# Fitting a nanobody to a bacterial DUF5329 protein

The nanobody covers a mixed surface on a bacterial DUF5329 domain-containing protein: a helical face rich in lysine and arginine, a polar turn between two strands, and a loop with an exposed isoleucine.

Target sequence: MTRRIFLLLFAMTASLFAREAKEDARIDALLKKVASLEGATFIRNGSEHSAKEAAGHLRKKLGRAGERVKTAEDFIDGCATKSSITGKPYKIRFSDGSEKESGPYLHGELKKIGAAG

Starting nanobody: EVQLVESGGGLVQPGGSLRLSCAASGVTSSDNLMGWFRQAPGKGREFVATHQTGSRGSRTNYADSVKGRFTISRDNAGNSVYLQMNSLRAEDTAVYYCLFADDDLADDPGDDFYWGQGTQVTVSS

Here is the predicted structure of the unmutated complex.
Amino acid sequence: MTRRIFLLLFAMTASLFAREAKEDARIDALLKKVASLEGATFIRNGSEHSAKEAAGHLRKKLGRAGERVKTAEDFIDGCATKSSITGKPYKIRFSDGSEKESGPYLHGELKKIGAAG
Amino acid sequence: EVQLVESGGGLVQPGGSLRLSCAASGVTSSDNLMGWFRQAPGKGREFVATHQTGSRGSRTNYADSVKGRFTISRDNAGNSVYLQMNSLRAEDTAVYYCLFADDDLADDPGDDFYWGQGTQVTVSS
Repeated sequence: MTRRIFLLLFAMTASLFAREAKEDARIDALLKKVASLEGATFIRNGSEHSAKEAAGHLRKKLGRAGERVKTAEDFIDGCATKSSITGKPYKIRFSDGSEKESGPYLHGELKKIGAAG
Repeated sequence: EVQLVESGGGLVQPGGSLRLSCAASGVTSSDNLMGWFRQAPGKGREFVATHQTGSRGSRTNYADSVKGRFTISRDNAGNSVYLQMNSLRAEDTAVYYCLFADDDLADDPGDDFYWGQGTQVTVSS
């Protein structure tokens, strides 16, 4: 009884930790990518922000979302796509003047991280 | 600790007007966000309007359902926010909650936000 139950509990926790560690690494890579976009302007509810400010903001949102974020895709969709207050999409204006919505942009970057990996 | 006191709710007929007020105390930063959410029976809290102010200037945002009918504003001291609600409709019936964030760049209504107790607005003939 007790040994079999113990092994099942350990297997469940090991699976949970392995899943979270892999996803944490993917989320870290996305946050580093955001922080690396020097010269880009991040637009949120009509306010303009630097890459460093945007990365800090996303880390704060991730912390508040906690365990509700299970995957890097959850992070993009729940934290990095649109304002949790107004529902307006976040945008990135790159140094060449082009603009993209943050959600689709980061999904694209996530595929590159997976392909390289 | 920031505390929020809402007032101005009540019963009003369709097409009527109400002005909600929310006074904040304990505010320590001039860079902040105030605004209004509402909650109708059986529904989640719905964004209505926000007013951000600080070193980056002032900005307002409105839900599409209230644009042109509602106007958010602040007093000169910046510690009170108002919601002028005109052309009220039955679907505007809800408890209206004031919100405050100690960061005008705040964008997550989780634990970083302070909420008032709510004031009831009822639009009925």

All structures here are modeled, and the binding effects estimated from them have not been tested by experiment. Residues are numbered sequentially along each chain, without an antibody scheme. Each mutant is made from and compared with the baseline, the best design so far.

## Mutant 1

What does L33G+R56L+D107W+D112S, spanning all three CDRs, do to the starting design?

Predicted affinity falls sharply, and the binder cannot be placed reliably. Its Asp107 had hydrogen-bonded to target Asn45, Ser83 and Tyr90 and paired with Lys61, a polar network that bulky tryptophan probably cannot reproduce. The salt bridges of binder Arg56 and Asp112 go too, so the cause is not isolated.

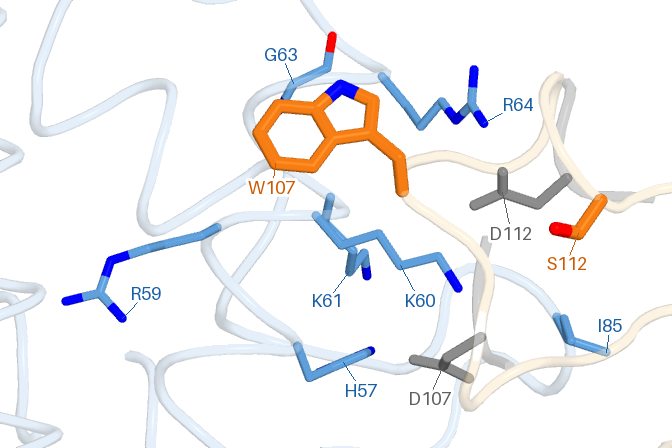
D107W+D112S near target Lys60, Lys61 and Arg64, with old side chains gray, new ones orange and target residues blue. Each close-up shows one of several predicted models, with close polar atoms joined by dashes; some don't hold up in repeat predictions, and the text doesn't count them.

## Mutant 2

How does T50D+L105F+D112N+F113I fare?

Predicted affinity falls steeply, with no dependable pose. Binder Phe113 had rested on target Ile85, which binder Thr50 also grazed. Reshaping that contact while placing a charge beside it may be costly.

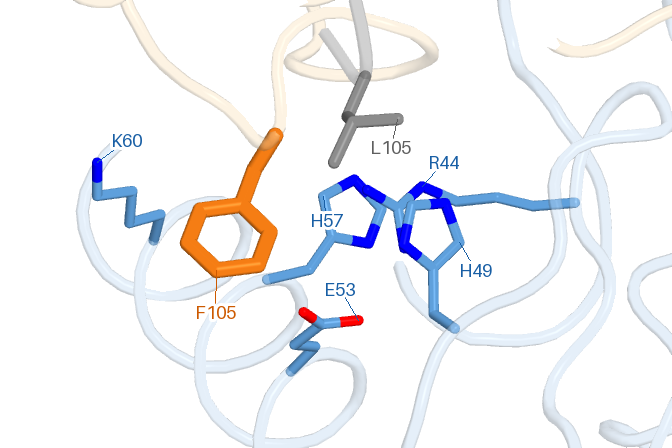
L105F near target Arg44, His49 and His57.

## Mutant 3

What follows from adding two acids with L33D+P109D?

A large fall in predicted affinity follows, and the pose is uncertain. Binder Leu33 had brushed target Ile85, and binder Pro109 lay against target Ser84. This uncharged patch probably offers carboxylates little compensation for shedding water, and losing proline may loosen CDR3.

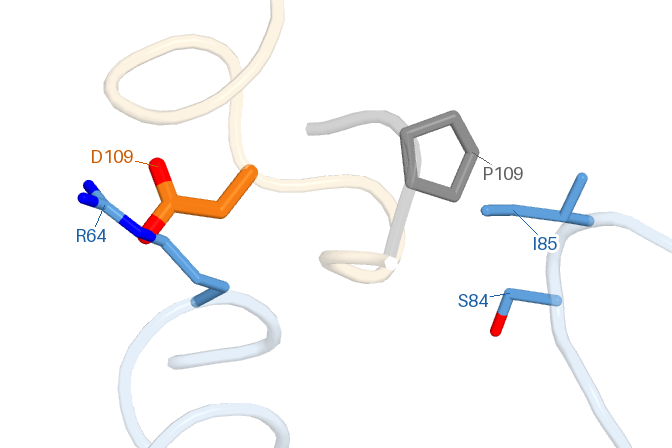
P109D near target Arg64, Ser84 and Ile85.

## Mutant 4

What is the effect of R59N+D112E?

Predicted affinity holds about level, and the baseline stays. In a shifted pose, CDR2 Asn59 hydrogen-bonds to target Ser47 and the Asn45 backbone, replacing arginine's bond to the Gly46 backbone. CDR3 Glu112 loses aspartate's salt bridges to target Lys60 and Arg64. Gains and losses may cancel.

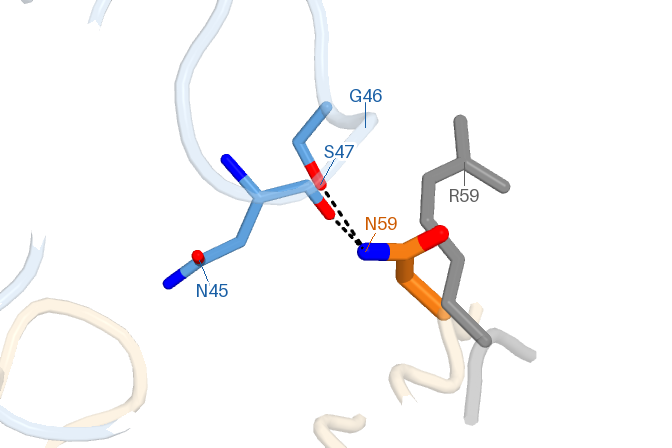
R59N beside target Asn45, Gly46 and Ser47.

## Mutant 5

Where does L33F+D107E+P109G leave the design?

Its predicted affinity falls, and no reliable pose emerges. Glutamate keeps the charge at binder position 107, but its extra length may misalign the bonds to target Asn45, Ser83 and Tyr90. A more flexible CDR3 or a bulkier CDR1 could also be responsible.

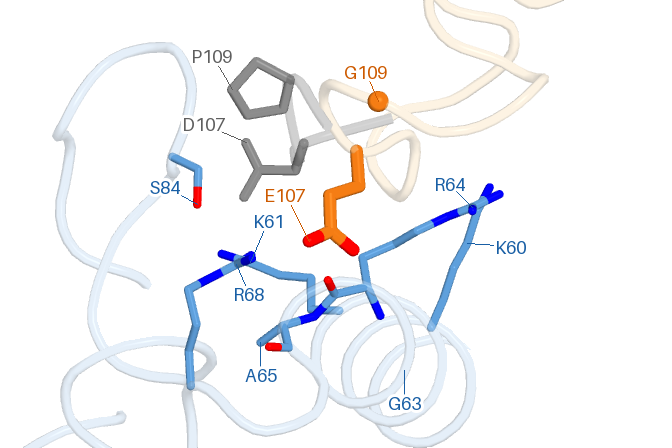
D107E+P109G near target Lys61, Arg64 and Ser84.

## Mutant 6

How does N32Y+Q52I+L105D+D112K compare with the baseline?

Predicted affinity barely moves, so nothing is kept. Binder Asp105 forms a salt bridge with target Arg44, where leucine had packed, while binder Tyr32, Ile52 and Lys112 make no lasting contact. Tolerance of a charge reversal suggests that the salt bridges of binder Asp112 are dispensable or can be offset.

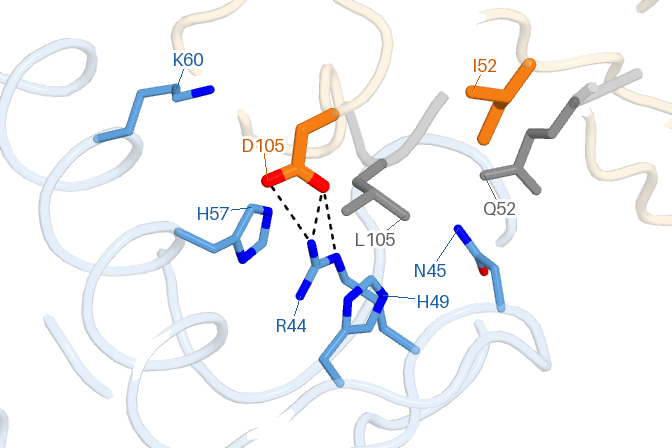
L105D+Q52I near target Arg44, Asn45 and His57.

## Mutant 7

What happens with R56N+D112E?

Predicted affinity falls, leaving the binder's placement unclear. CDR2 Arg56 had paired with target Glu53, a salt bridge that neutral asparagine cannot make. That loss may matter in this setting, particularly if binder Glu112 also disengages as it does in mutant 4.

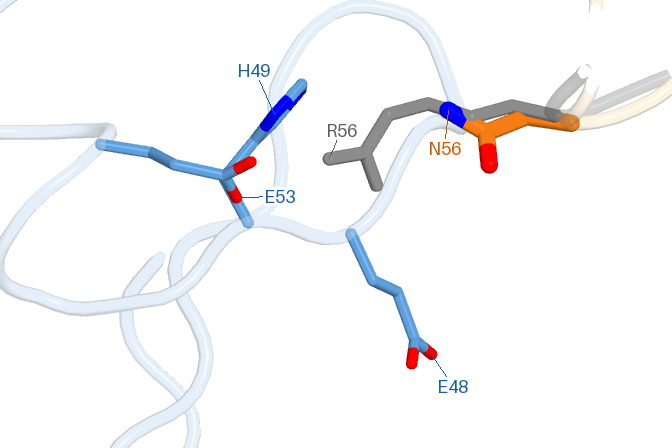
R56N near target Glu48, His49 and Glu53.

## Mutant 8

What does R59Y+L105G+D108N do?

It leaves predicted affinity about the same and is not carried forward. Binder Tyr59 still lies against target Gly46 and Ser47, and binder Asn108 against target Arg64, but Gly105 loses leucine's contacts. The pose shifts, and new packing of binder Leu33 and Leu99 on target Ile85 may compensate.

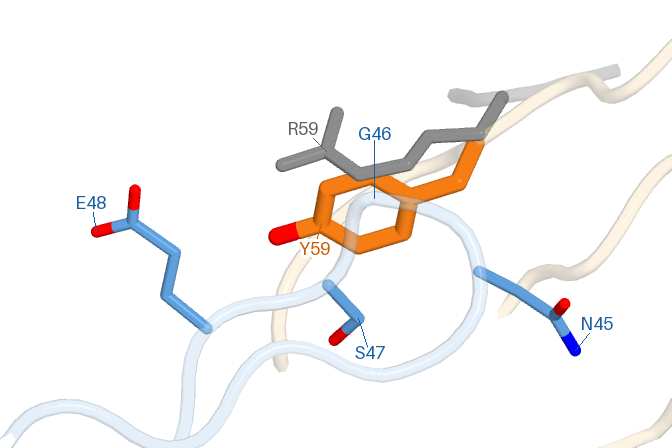
R59Y beside target Gly46 and Ser47.

## Mutant 9

How does the design respond to R59D+D111W+D112Y+F113L?

Predicted affinity falls a long way, without a trustworthy pose. Binder Asp111 and Asp112 had both paired with target Arg64. Replacing both with aromatics plausibly spoils the charge match to the basic helix, though the other substitutions may contribute.

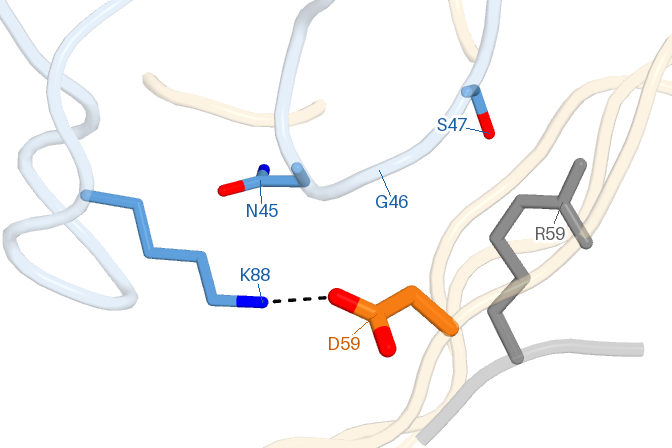
R59D near target Gly46, Ser47 and Lys88.

## Mutant 10

What comes of R59S+L105R+D107R+D111H?

The fall in predicted affinity is large, and the complex is poorly defined. Binder Asp107 and Asp111 had formed salt bridges with target Lys61 and Arg64, respectively. With two fewer acids and two new arginines, CDR3 is probably repelled by this positive surface.

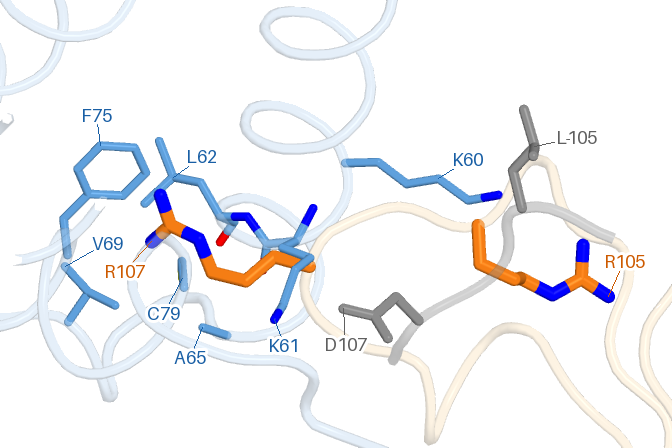
D107R+L105R near target Lys60, Lys61 and Leu62.

## Mutant 11

What results from R59N+L105N+D112E?

Predicted affinity rises, and this mutant becomes the baseline. Binder Asn105 hydrogen-bonds to target Arg44, where leucine had offered packing and a backbone bond. Binder Glu112 keeps a salt bridge to target Arg64, and binder Asn59 rests on target Gly46.

Only L105N separates this design from mutant 4, so it accounts for the gain in this background. A small polar amide may suit the arginine's surroundings better than a hydrocarbon does.

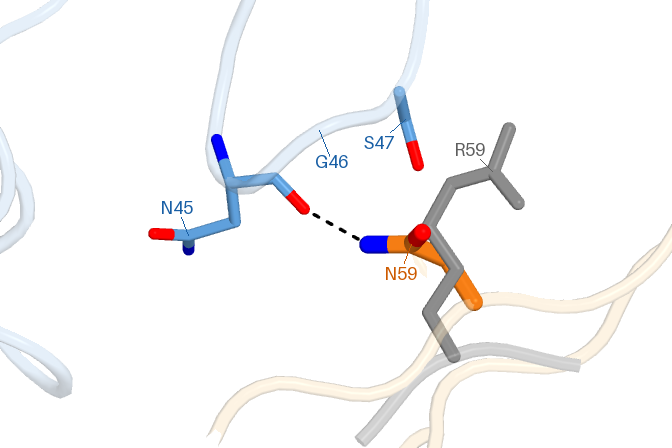
R59N alongside target Asn45, Gly46 and Ser47.

## Mutant 12

What does N59E+D103S do to this baseline?

Predicted affinity falls heavily, and no pose is convincing. Serine cannot replace the salt bridge from binder Asp103 to target Lys60. Binder Glu59 also brings a charge to where asparagine touched target Gly46, and either change could be at fault.

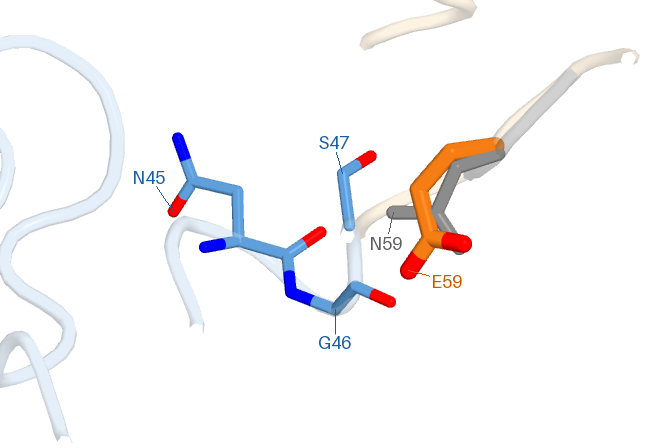
N59E beside target Asn45, Gly46 and Ser47.

## Mutant 13

How does T50L+Q52T+R56N+A106M, mostly in CDR2, turn out?

Predicted affinity rises, and all four substitutions join the baseline. The pose shifts, engaging positions that had little or no contact. Binder Leu50 packs against target Asn45 and Ile85, and binder Met106 against target Ala65, Val69 and Gly78. Binder Thr52 hydrogen-bonds to target Ser47 and the Asn45 backbone, while binder Asn56 bonds to the backbone of target Gly46 and Glu48. Unchanged binder Ser55 gains bonds to the Glu48 backbone too, although binder Asn105 lets go of target Arg44.

Shorter polar side chains may let CDR2 settle against the strand, but no single substitution can take the credit. Unlike in mutant 7, binder Arg56 has no salt bridge left to lose.

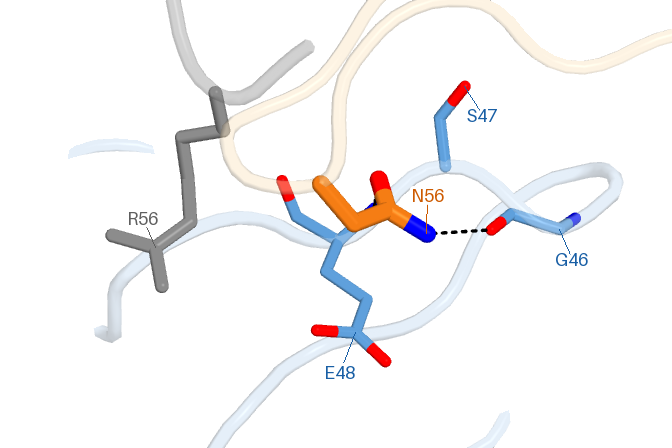
R56N beside target Gly46, Ser47 and Glu48.

## Mutant 14

What is the outcome of G54E+N59I, both in CDR2?

Predicted affinity falls. Binder Ile59 still touches target Gly46 and Ser47 but lacks asparagine's hydrogen bonds to them. Although binder Glu54 gains a bond to target Ser47, the pose shifts and binder Thr52 and Ser55 lose bonds, suggesting a disrupted network.

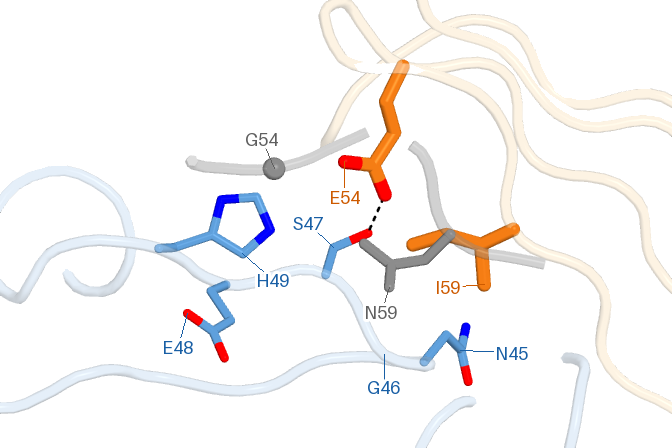
N59I+G54E along target Asn45 to His49.

## Mutant 15

How does T52D+N59R+D104Y+N105D perform?

Predicted affinity falls sharply, and the binder has no settled position. Its Asp104 had hydrogen-bonded to target Ser83 and Tyr90, a site that may be too tight for tyrosine. The CDR2 substitutions also replace two hydrogen-bond partners of target Ser47 with charged residues.

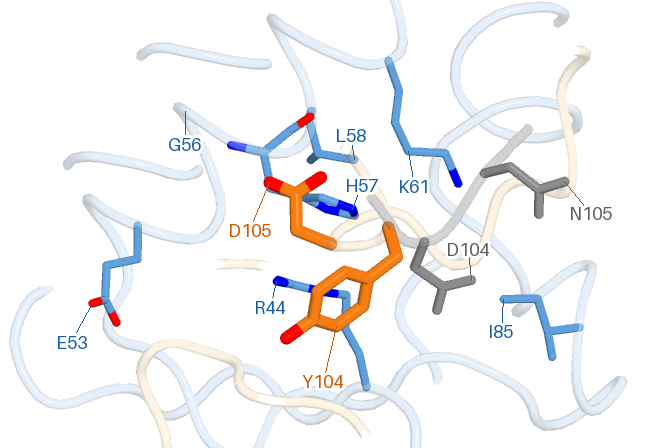
D104Y+N105D near target Arg44, His57 and Lys61.

## Mutant 16

What happens when G54A+D103E adds one carbon at each position?

Predicted affinity falls far below the baseline's. Binder Glu103 pairs with target Arg44, whereas aspartate paired with Arg64, and binder Ala54 only grazes target His49. The pose moves, and binder Thr52 and Ser55 lose bonds to the target backbone. The longer acid may redirect CDR3, or CDR2 may need glycine's flexibility.

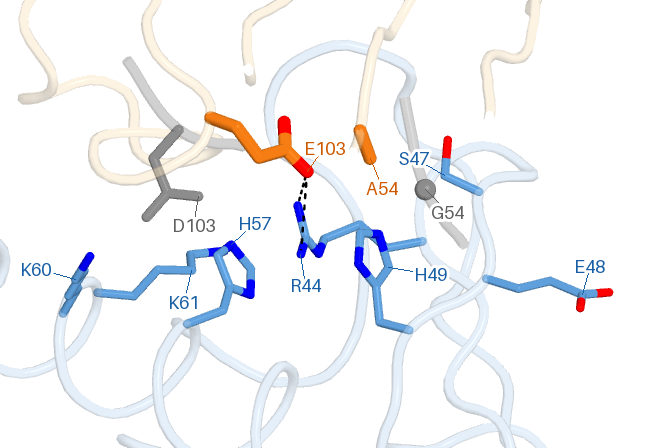
D103E+G54A near target Arg44, His49 and Lys60.

## Mutant 17

What does L99N+D108E, within CDR3, bring?

Predicted affinity rises, and both substitutions are kept. Binder Glu108 forms a salt bridge with target Arg68, where the shorter aspartate had no stable contact. Binder Asn99 gives up leucine's packing on target Ile85, and binder Phe113 leaves it too. The added reach may outweigh those losses, though neither substitution is tested alone.

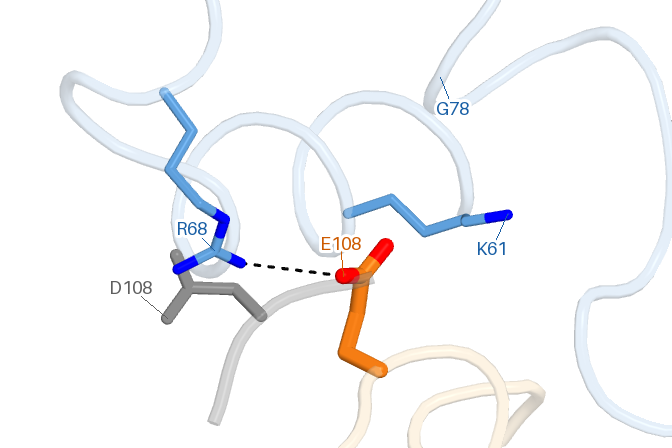
D108E near target Lys61, Arg68 and Gly78.

## What this target wants

Mutant 17 is the best design overall, with predicted affinity far above the start and a moderately confident modeled interface. It carries T50L+Q52T+R56N+R59N+L99N+L105N+A106M+D108E+D112E.

Final nanobody: EVQLVESGGGLVQPGGSLRLSCAASGVTSSDNLMGWFRQAPGKGREFVALHTTGSNGSNTNYADSVKGRFTISRDNAGNSVYLQMNSLRAEDTAVYYCNFADDDNMDEPGDEFYWGQGTQVTVSS

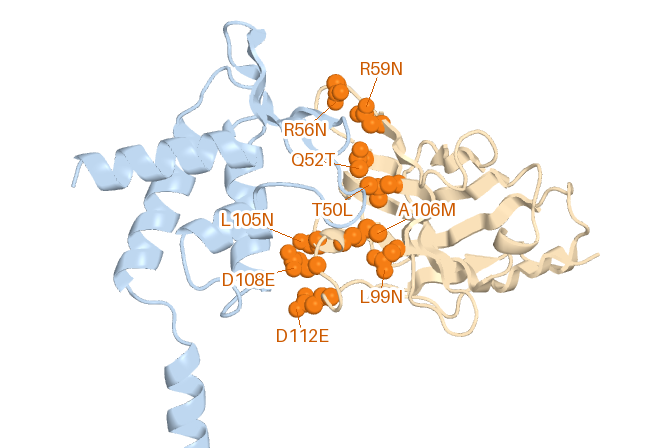
The final complex, with the target pale blue, the binder pale orange and side chains that differ from the start as orange spheres.

Along target Asn45 to Glu48, the predictions favor small, neutral hydrogen-bonding residues in CDR2: Thr52, Ser55, Asn56 and Asn59, supported by framework Asn61. Around target Ile85, they favor hydrophobic side chains, supplied in the final model by binder Phe37, Phe47, Leu50 and Met106.

Facing the basic surface, they favor an acidic CDR3. Binder Asp102 pairs with target Lys60, binder Asp111 and Glu112 with target Arg64, and binder Glu108 with target Arg68. Binder Asp103 and Asp104 meet target His57 and Tyr90, respectively.

The predictions disfavor trading several CDR3 acids for bulky or basic residues, putting acids at binder positions 33, 50 or 59, and replacing binder Gly54, Asp103, Asp107 or Pro109. These cautions come from combined substitutions and may depend on the pose: binder Asp107, so well connected at the start, is not among the final contacts.